The target was the histidine triad nucleotide-binding protein of Nakamurella antarctica.

Target sequence: MSVEEREFCVFCAIAAGDLPADIVSRSDDVLAFRDLAPKAPTHILLIPTEHYANAAELACARPATAAQLISMAASIAAEEGVGDGYRLIFNTGEKGGQTVFHAHLHLLAGRGMPGF

Starting antibody Fv, numbered sequentially along each chain: VH: QVQLQQSDAELVKPGASVKISCKASGYTSNKFYMHWAKQKPEQGLEWIGYIKPSDGDTKYNEKFKGKATLTADKSSSTAYMQLNSLTSEDSAVYFCKRGRLAHWGQGTTLTVSS VL: DIQMTQSPASLSVSVGETVTITCRASENINNRLAWYQQKQGKSPQLLVYAASNLMDGVPSRFSGSGSGTQYSLKINSLQSEDFGSYYCQHFGSGALTFGGGTRLEIK

Here is the predicted structure of the unmutated complex.
């Protein structure tokens, strides 16, 4: 099955350079860009450049890329001046709040956040 | 933000060759495809082909095979299109375009006149 | 090769009218359809991607719709800045295919 037979994915289009994004950092396997509707003063999305529906599928298929999402997020937090406090979130499935079915890590920072 | 800056307009004689450049600035990658399109006055857009700078992968519209040659320089973030054996039918505005959707250069006008 | 048939080729309308431009693909393109606006002497500007998604900053009077082989761009309550040329584009393969264009002119 070719990539063109599955549903259009906006994150694939951003990773391929088809659509614009406010890019913060990039490697061959990971792309980081600012969320258009931020939920915190720092709200950055980190995605694999290859399409995986969620974090679990990504981690199973590409464990080094999954780890790189986290290490790049830490580097970005330091550059953003929020290295002393940030939250990393993966949403999985509709019931878990996922609305784009391409694995993405939310980096949220720049305000106090309640503990669990 | 990605910006694509194309080389200046060209006035050339029939039978000559021309090389049009497209320099990408802003966030970019040599893994992003660069497409080229032709637009004649009062006519629509025609896709010429693409190049992927990282590995030189190219694809051409059959109409432009032998007419257009696509190359890229990874170190300068610049793509090139050479047009050979120019005729008046090659007079047009030529656009570079990064990826399949949003990013277009400003266009380069080519005039082939005897 | 995918062929795109765009209609009408030109349209003369007044400000405030509603306009619909259509594009038919030679086969199912699975919503891999974009719409562009091009002003005289300028490069095309992306309005809609994947049939119905408006680019950020595009006025809500623009809307894209369709699926399979039939797609439309609708402009409600047309404004003076909306005059120009419009193109559909298929982007579902390595090749790009453009519709023939629609010139939208003041009546």
């Amino acid at each position: 099955m070719s990539v063109e037979e599955r549903e259009f994915c906006v994150f694939c289009a951003i990773a391929a350079g088809d659509l614009p994004a406010d890019i913060v950092s990039r490697s061959d396997d990971v792309l980081a860009f600012r969320d258009l509707a931020p939920k915190a003063p720092t709200h950055i999305l980190l995605i694999p450049t290859e399409h995986y529906a969620n974090a679990a599928e990504l981690a199973c298929a590409r464990p080094a890329t999954a780890a790189q999402l986290i290490s790049m997020a830490a580097s970005i937090a330091a550059e953003e001046g929020v290295g002393d406090g940030y939250r990393l979130i993966f949403n999985t499935g509709e019931k878990g709040g996922q609305t784009v079915f391409h694995a993405h890590l939310h980096l949220l920072a720049g305000r106090g956040m309640p503990g669990f | 933000q990605v910006q694509l800056q194309q080389s200046d307009a060209e006035l050339v004689k029939p039978g000559a060759s021309v090389k049009i450049s497209c320099k990408a600035s802003g966030y970019t990658s040599n893994k992003f495809y660069m497409h080229w399109a032709k637009q004649k006055p009062e006519q629509g857009l025609e896709w010429i082909g693409y190049i992927k700078p990282s590995d030189g992968d190219t694809k051409y519209n059959e109409k432009f095979k032998g007419k257009a040659t696509l190359t890229a320089d990874k170190s300068s973030s610049t793509a090139y299109m050479q047009l050979n054996s120019l005729t008046s039918e090659d007079s047009a505005v030529y656009f570079c375009k990064r990826g399949r959707l949003a990013h277009w250069g400003q266009g380069t006008t080519l005039t082939v006149s005897s | 090769d995918i062929q795109m048939t765009q209609s009408p080729a030109s349209l003369s309308v007044s400000v405030g009218e509603t306009v619909t431009i259509t594009c038919r693909a030679s086969e199912n393109i699975n919503n891999r359809l974009a719409w562009y606006q091009q002003k005289q002497g300028k490069s095309p500007q992306l309005l809609v991607y994947a049939a119905s998604n408006l680019m950020d900053g595009v006025p809500s009077r623009f809307s894209g719709s369709g699926s399979g082989t039939q797609y439309s761009l609708k402009i409600n309550s047309l404004q003076s800045e909306d005059f120009g040329s419009y193109y559909c584009q298929h982007f579902g393969s390595g090749a790009l295919t453009f519709g023939g264009g629609t010139r939208l002119e003041i009546k």

All structures and outcomes here were computed, and none was confirmed by experiment.

The first variant carried L:G92N in CDR-L3, where the glycine only grazed E4 (H: and L: mark the heavy and light chains; target residues have no prefix). The edit was predicted to be neutral, so the starting design remained the current lead. The asparagine found no lasting partner.

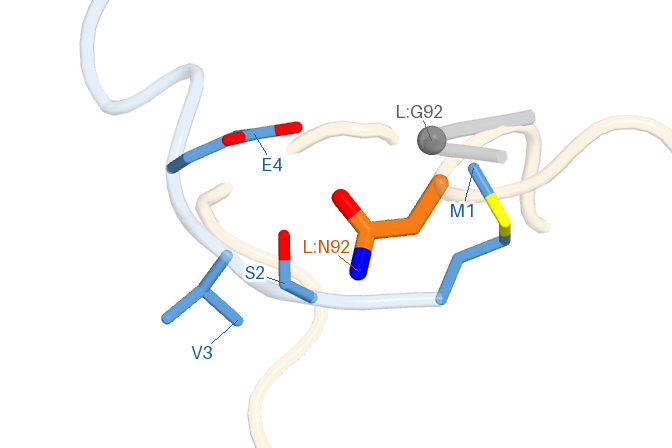
L:G92N near M1, S2, V3 and E4, with the old side chain gray, the new one orange and target residues blue. Each close-up shows one of several predicted models, with close polar atoms joined by dashes; the text goes by what most predictions agree on, which may be fewer bonds.

L:Y49V replaced a framework tyrosine that lay against F8, V10 and L19. Predicted affinity fell sharply. No reliable pose emerged, but a short, branched valine probably could not span this hydrophobic patch as the ring had.

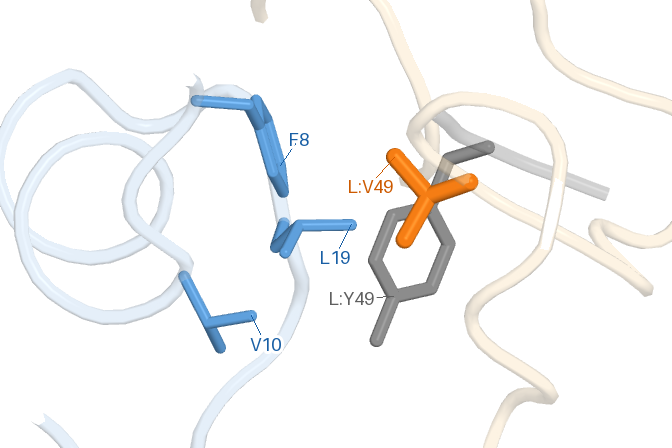
L:Y49V with F8, V10 and L19.

L:N30Y/L:R32Y changed two CDR-L1 residues that hydrogen-bonded to the R6 backbone; the arginine also touched F8 and formed a salt bridge with E4. The pair was predicted to boost binding and became the current lead. L:Y30 rested on V3 and E5 and hydrogen-bonded to the latter, while L:Y32 retained the R6 bond and contact with E4 and F8. Broader coverage of the target's N-terminal loop may have outweighed the lost salt bridge, though neither edit was tested alone.

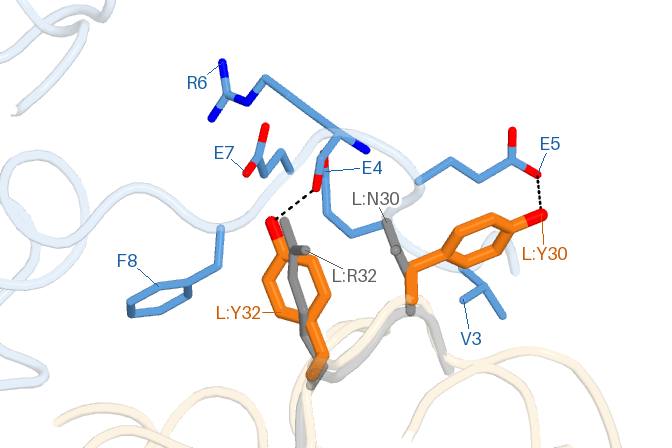
L:N30Y/L:R32Y along the target segment from V3 to F8.

L:Y32L then exchanged the tyrosine that met E4, R6 and F8 for leucine. This variant ranked far lower. The leucine touched E5, R6 and F8, but the pose shifted and H:F32 lost A16, G17 and R26. Unlike tyrosine or arginine, leucine has no side-chain donor for the R6 backbone, a bond that probably helped set the orientation.

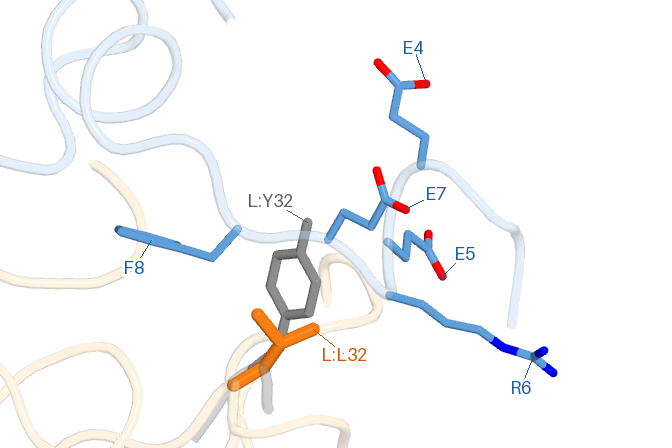
L:Y32L with E4, E5, R6 and F8.

In CDR-L2, L:M55L altered the side chain resting on P20. It was predicted to be deleterious. Leucine still reached P20, but H:R98 lost its bond to the G17 backbone and H:A102 lost L19. Perhaps the branched side chain accommodated the neighboring CDR-H3 less well than flexible methionine did.

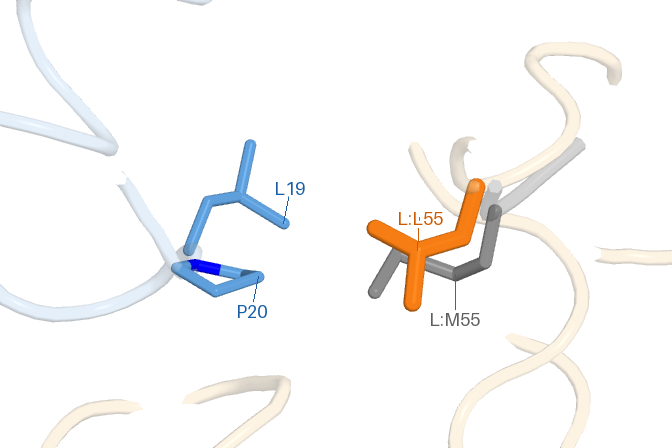
L:M55L beside L19 and P20.

L:F91Y added a hydroxyl to the CDR-L3 ring that contacted F8. The edit was predicted to destabilize the complex severely. With no dependable pose to inspect, I could only suspect that the hydroxyl was crowded or buried without a partner.

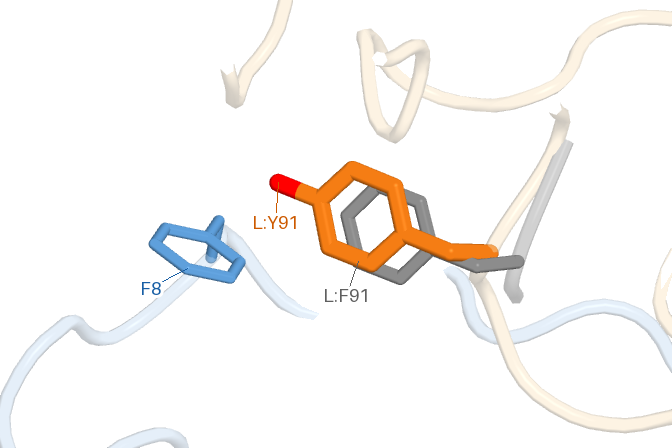
L:F91Y near F8, superimposed on the earlier design's pose.

L:G92Y returned to the CDR-L3 glycine, which by now shared a main-chain hydrogen bond with E4. Predicted affinity dropped steeply. The tyrosine lost that bond and merely brushed M1, and heavy-chain contacts with M1, G17 and L19 disappeared. A bulky ring probably kept the two backbones apart.

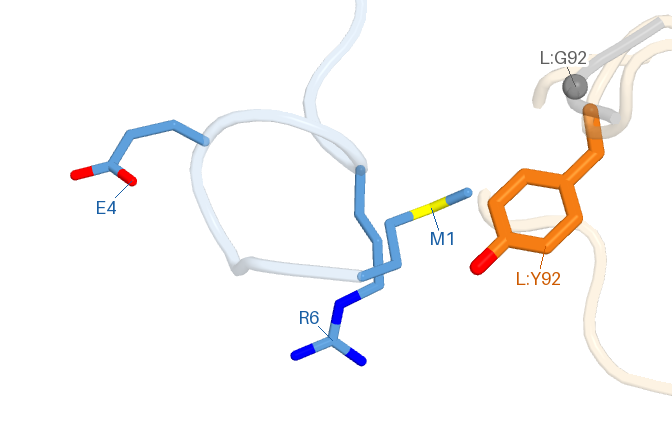
L:G92Y with M1, E4 and R6.

In CDR-H3, H:H103Y replaced a histidine that touched only P20. The variant ranked higher and took over as the current lead. Tyrosine extended across D18, L19 and P20, and this wider footprint apparently compensated for losses elsewhere, including the bond from L:Y30 to E5.

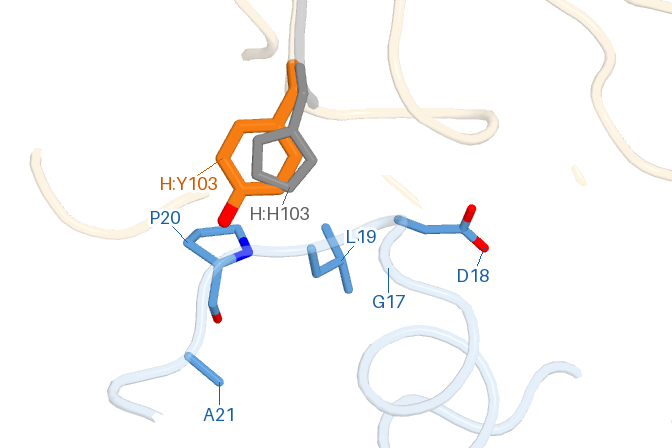
H:H103Y alongside D18, L19 and P20.

L:Y49H put a smaller ring at the framework position then contacting F8 and L19. It was predicted to diminish binding greatly. Histidine touched the same two residues, so the contacts did not explain the result. Taken with the valine variant, it suggested that this patch favored a large ring with ample nonpolar surface.

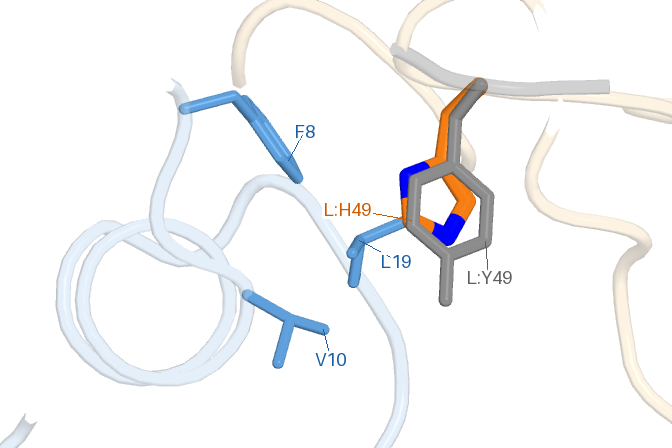
L:Y49H with F8, V10 and L19.

H:S54K introduced a positive charge at a CDR-H2 serine with no consistent target contact. The ranking hardly moved, and the edit was not kept. Lysine made no steady contact either, presumably lying too far from the target's acidic residues.

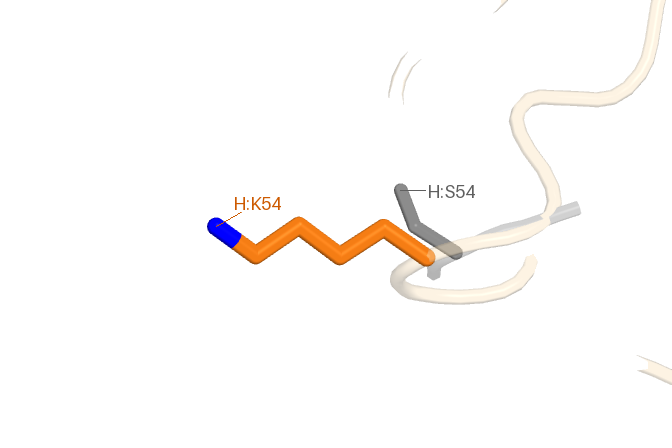
H:S54K, with no target residue near enough to draw.

L:Y32R/L:G94A restored arginine where tyrosine met E4, R6 and F8, and added a methyl to a CDR-L3 glycine that skimmed M1. The combination was predicted to be neutral, leaving the current lead unchanged. Arginine kept the R6 bond and F8 contact and regained the E4 salt bridge, while alanine settled against M1. Arginine thus seemed a workable alternative here, although the alanine could have masked a cost.

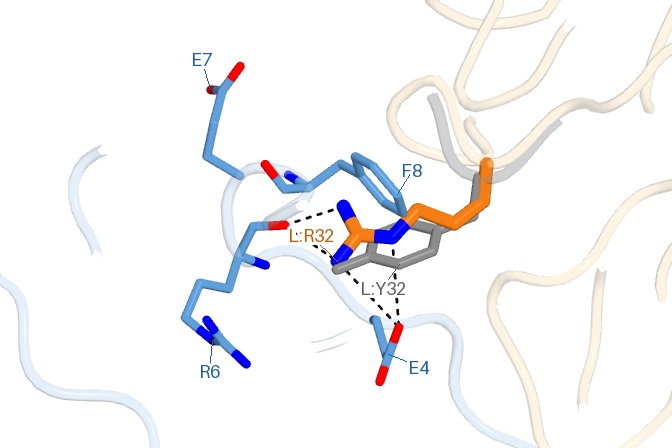
L:Y32R with E4, R6, E7 and F8.

L:A95S gave a hydroxyl to a CDR-L3 alanine in marginal contact with M1. It was predicted to be beneficial and joined the current lead. The serine itself had no persistent target contact, so the cause was unclear. Elsewhere, H:L101 gained F8 and the H:T28 backbone bonded to R26, while H:F32 lost R26 and H:Y50 lost M1, hinting at an indirect adjustment of the fit.

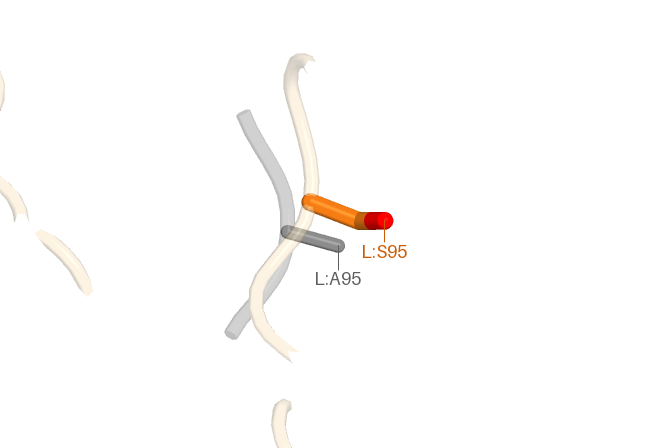
L:A95S, with no target residue within drawing range.

H:Y103L substituted leucine for the ring spanning D18, L19 and P20. Predicted affinity fell. Leucine held none of those contacts, and the H:T28 bond to R26 also went. Hydrophobicity alone seemed insufficient without the reach and flat face of tyrosine.

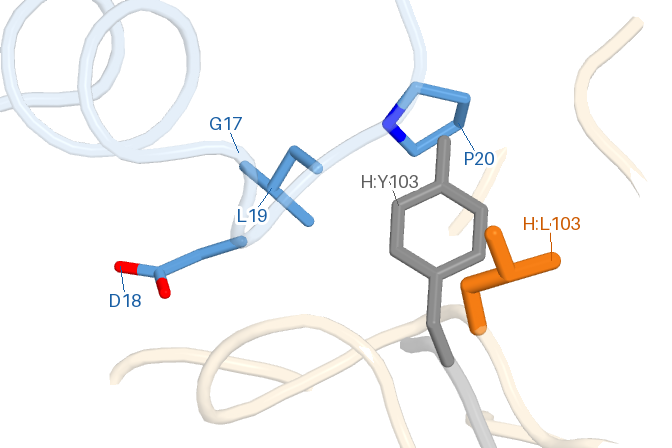
H:Y103L beside G17, D18, L19 and P20.

H:Y103H/L:Y32R reverted two tyrosines, the first lying over D18 to P20 and the second engaging E4, R6 and F8. The variant ranked far below the current lead. Histidine reached only P20, and arginine retained R6 and F8 but this time formed no salt bridge with E4. H:L101 also lost F8. Thinner contact on both target loops was a plausible cause, though the cost could not be divided between the edits.

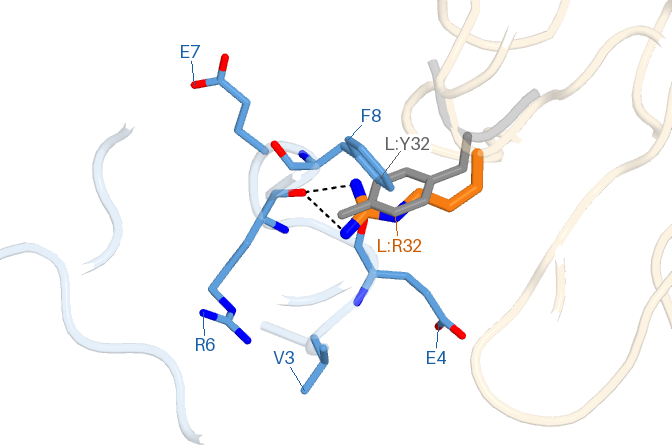
L:Y32R with V3, E4, R6 and F8.

H:G99L/L:E27G enlarged a CDR-H3 glycine that scarcely reached D18 and removed a CDR-L1 side chain at the edge of V3. Together they were predicted to be strongly deleterious, and the binder could not be placed with confidence. Leucine may have distorted CDR-H3, or glycine may have loosened CDR-L1.

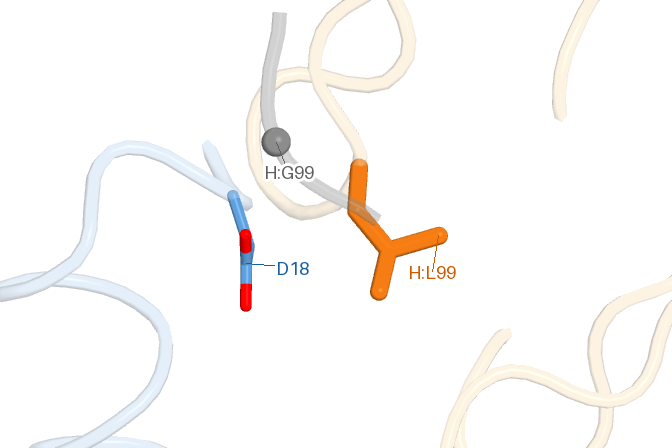
H:G99L near D18, overlaid on the earlier design's pose.

H:Y27Q/H:R100N replaced a CDR-H1 ring lying on I23 and R26 and the CDR-H3 arginine salt-bridged to D18. Predicted binding was much diminished. Glutamine made no stable contact, asparagine kept only the backbone hydrogen bond to D18, and H:F32 came away from A16 and G17. Losing the aromatic packing, the charge pair or both could have been responsible.

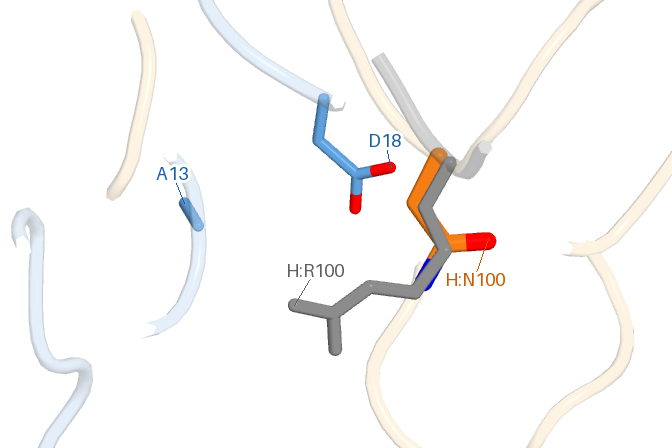
H:R100N with A13 and D18.

H:A102R placed a long, charged side chain where a CDR-H3 alanine touched L19 and shared a main-chain hydrogen bond with D18. It ranked much lower and yielded no trustworthy pose. Such closely paired backbones probably left little room for arginine.

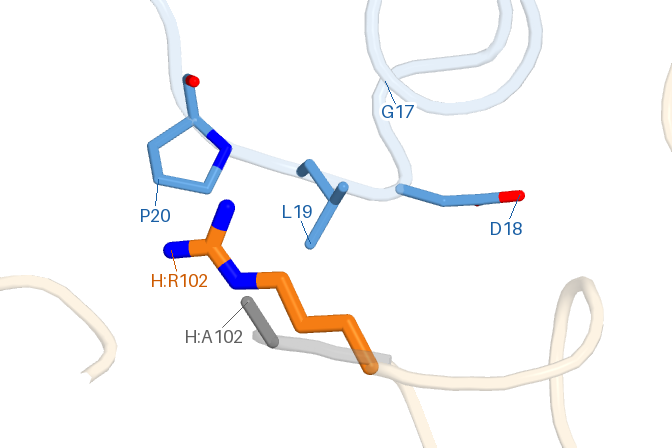
H:A102R with G17, D18, L19 and P20.

The best design overall carried H:H103Y/L:N30Y/L:R32Y/L:A95S. It ranked far higher than the start, and its interface was predicted with confidence.

Final sequence: VH: QVQLQQSDAELVKPGASVKISCKASGYTSNKFYMHWAKQKPEQGLEWIGYIKPSDGDTKYNEKFKGKATLTADKSSSTAYMQLNSLTSEDSAVYFCKRGRLAYWGQGTTLTVSS VL: DIQMTQSPASLSVSVGETVTITCRASENIYNYLAWYQQKQGKSPQLLVYAASNLMDGVPSRFSGSGSGTQYSLKINSLQSEDFGSYYCQHFGSGSLTFGGGTRLEIK

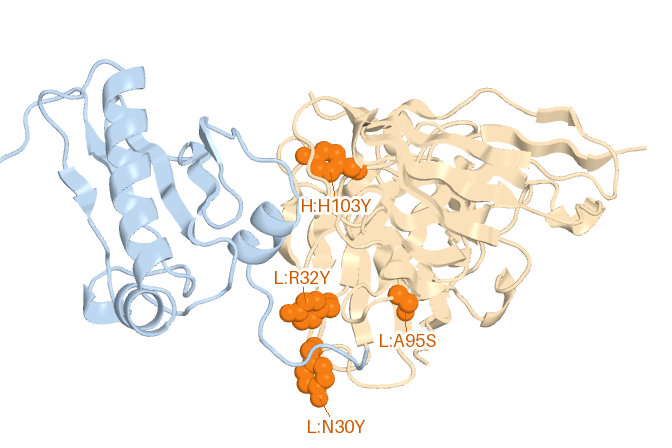
The whole final complex, with the target pale blue, the binder pale orange and side chains that differ from the start as orange spheres.

The predictions favored a binder that covered the hydrophobic patch of F8, V10 and L19 and gripped the loops on either side. On the patch, that meant tyrosine at L:49 and phenylalanine at L:91, supported by H:L101. Along the N-terminal loop, the favored arrangement had tyrosine at L:30, glycine at L:92 close to the E4 backbone, and a side chain at L:32 able both to cover F8 and to hydrogen-bond to the R6 backbone. Tyrosine met that need, as did arginine in some combinations.

Around G17 to P20, the preferred residues were tyrosine at H:103, methionine at L:55 and a small alanine at H:102. The H:R100 salt bridge to D18 and the H:Y27 ring on I23 and R26 looked worth keeping, although they were only changed together. Serine was favored at L:95 without direct contact. The predictions argued against shrinking the interface aromatics, adding a hydroxyl at L:91, and placing bulky side chains where binder and target backbones met.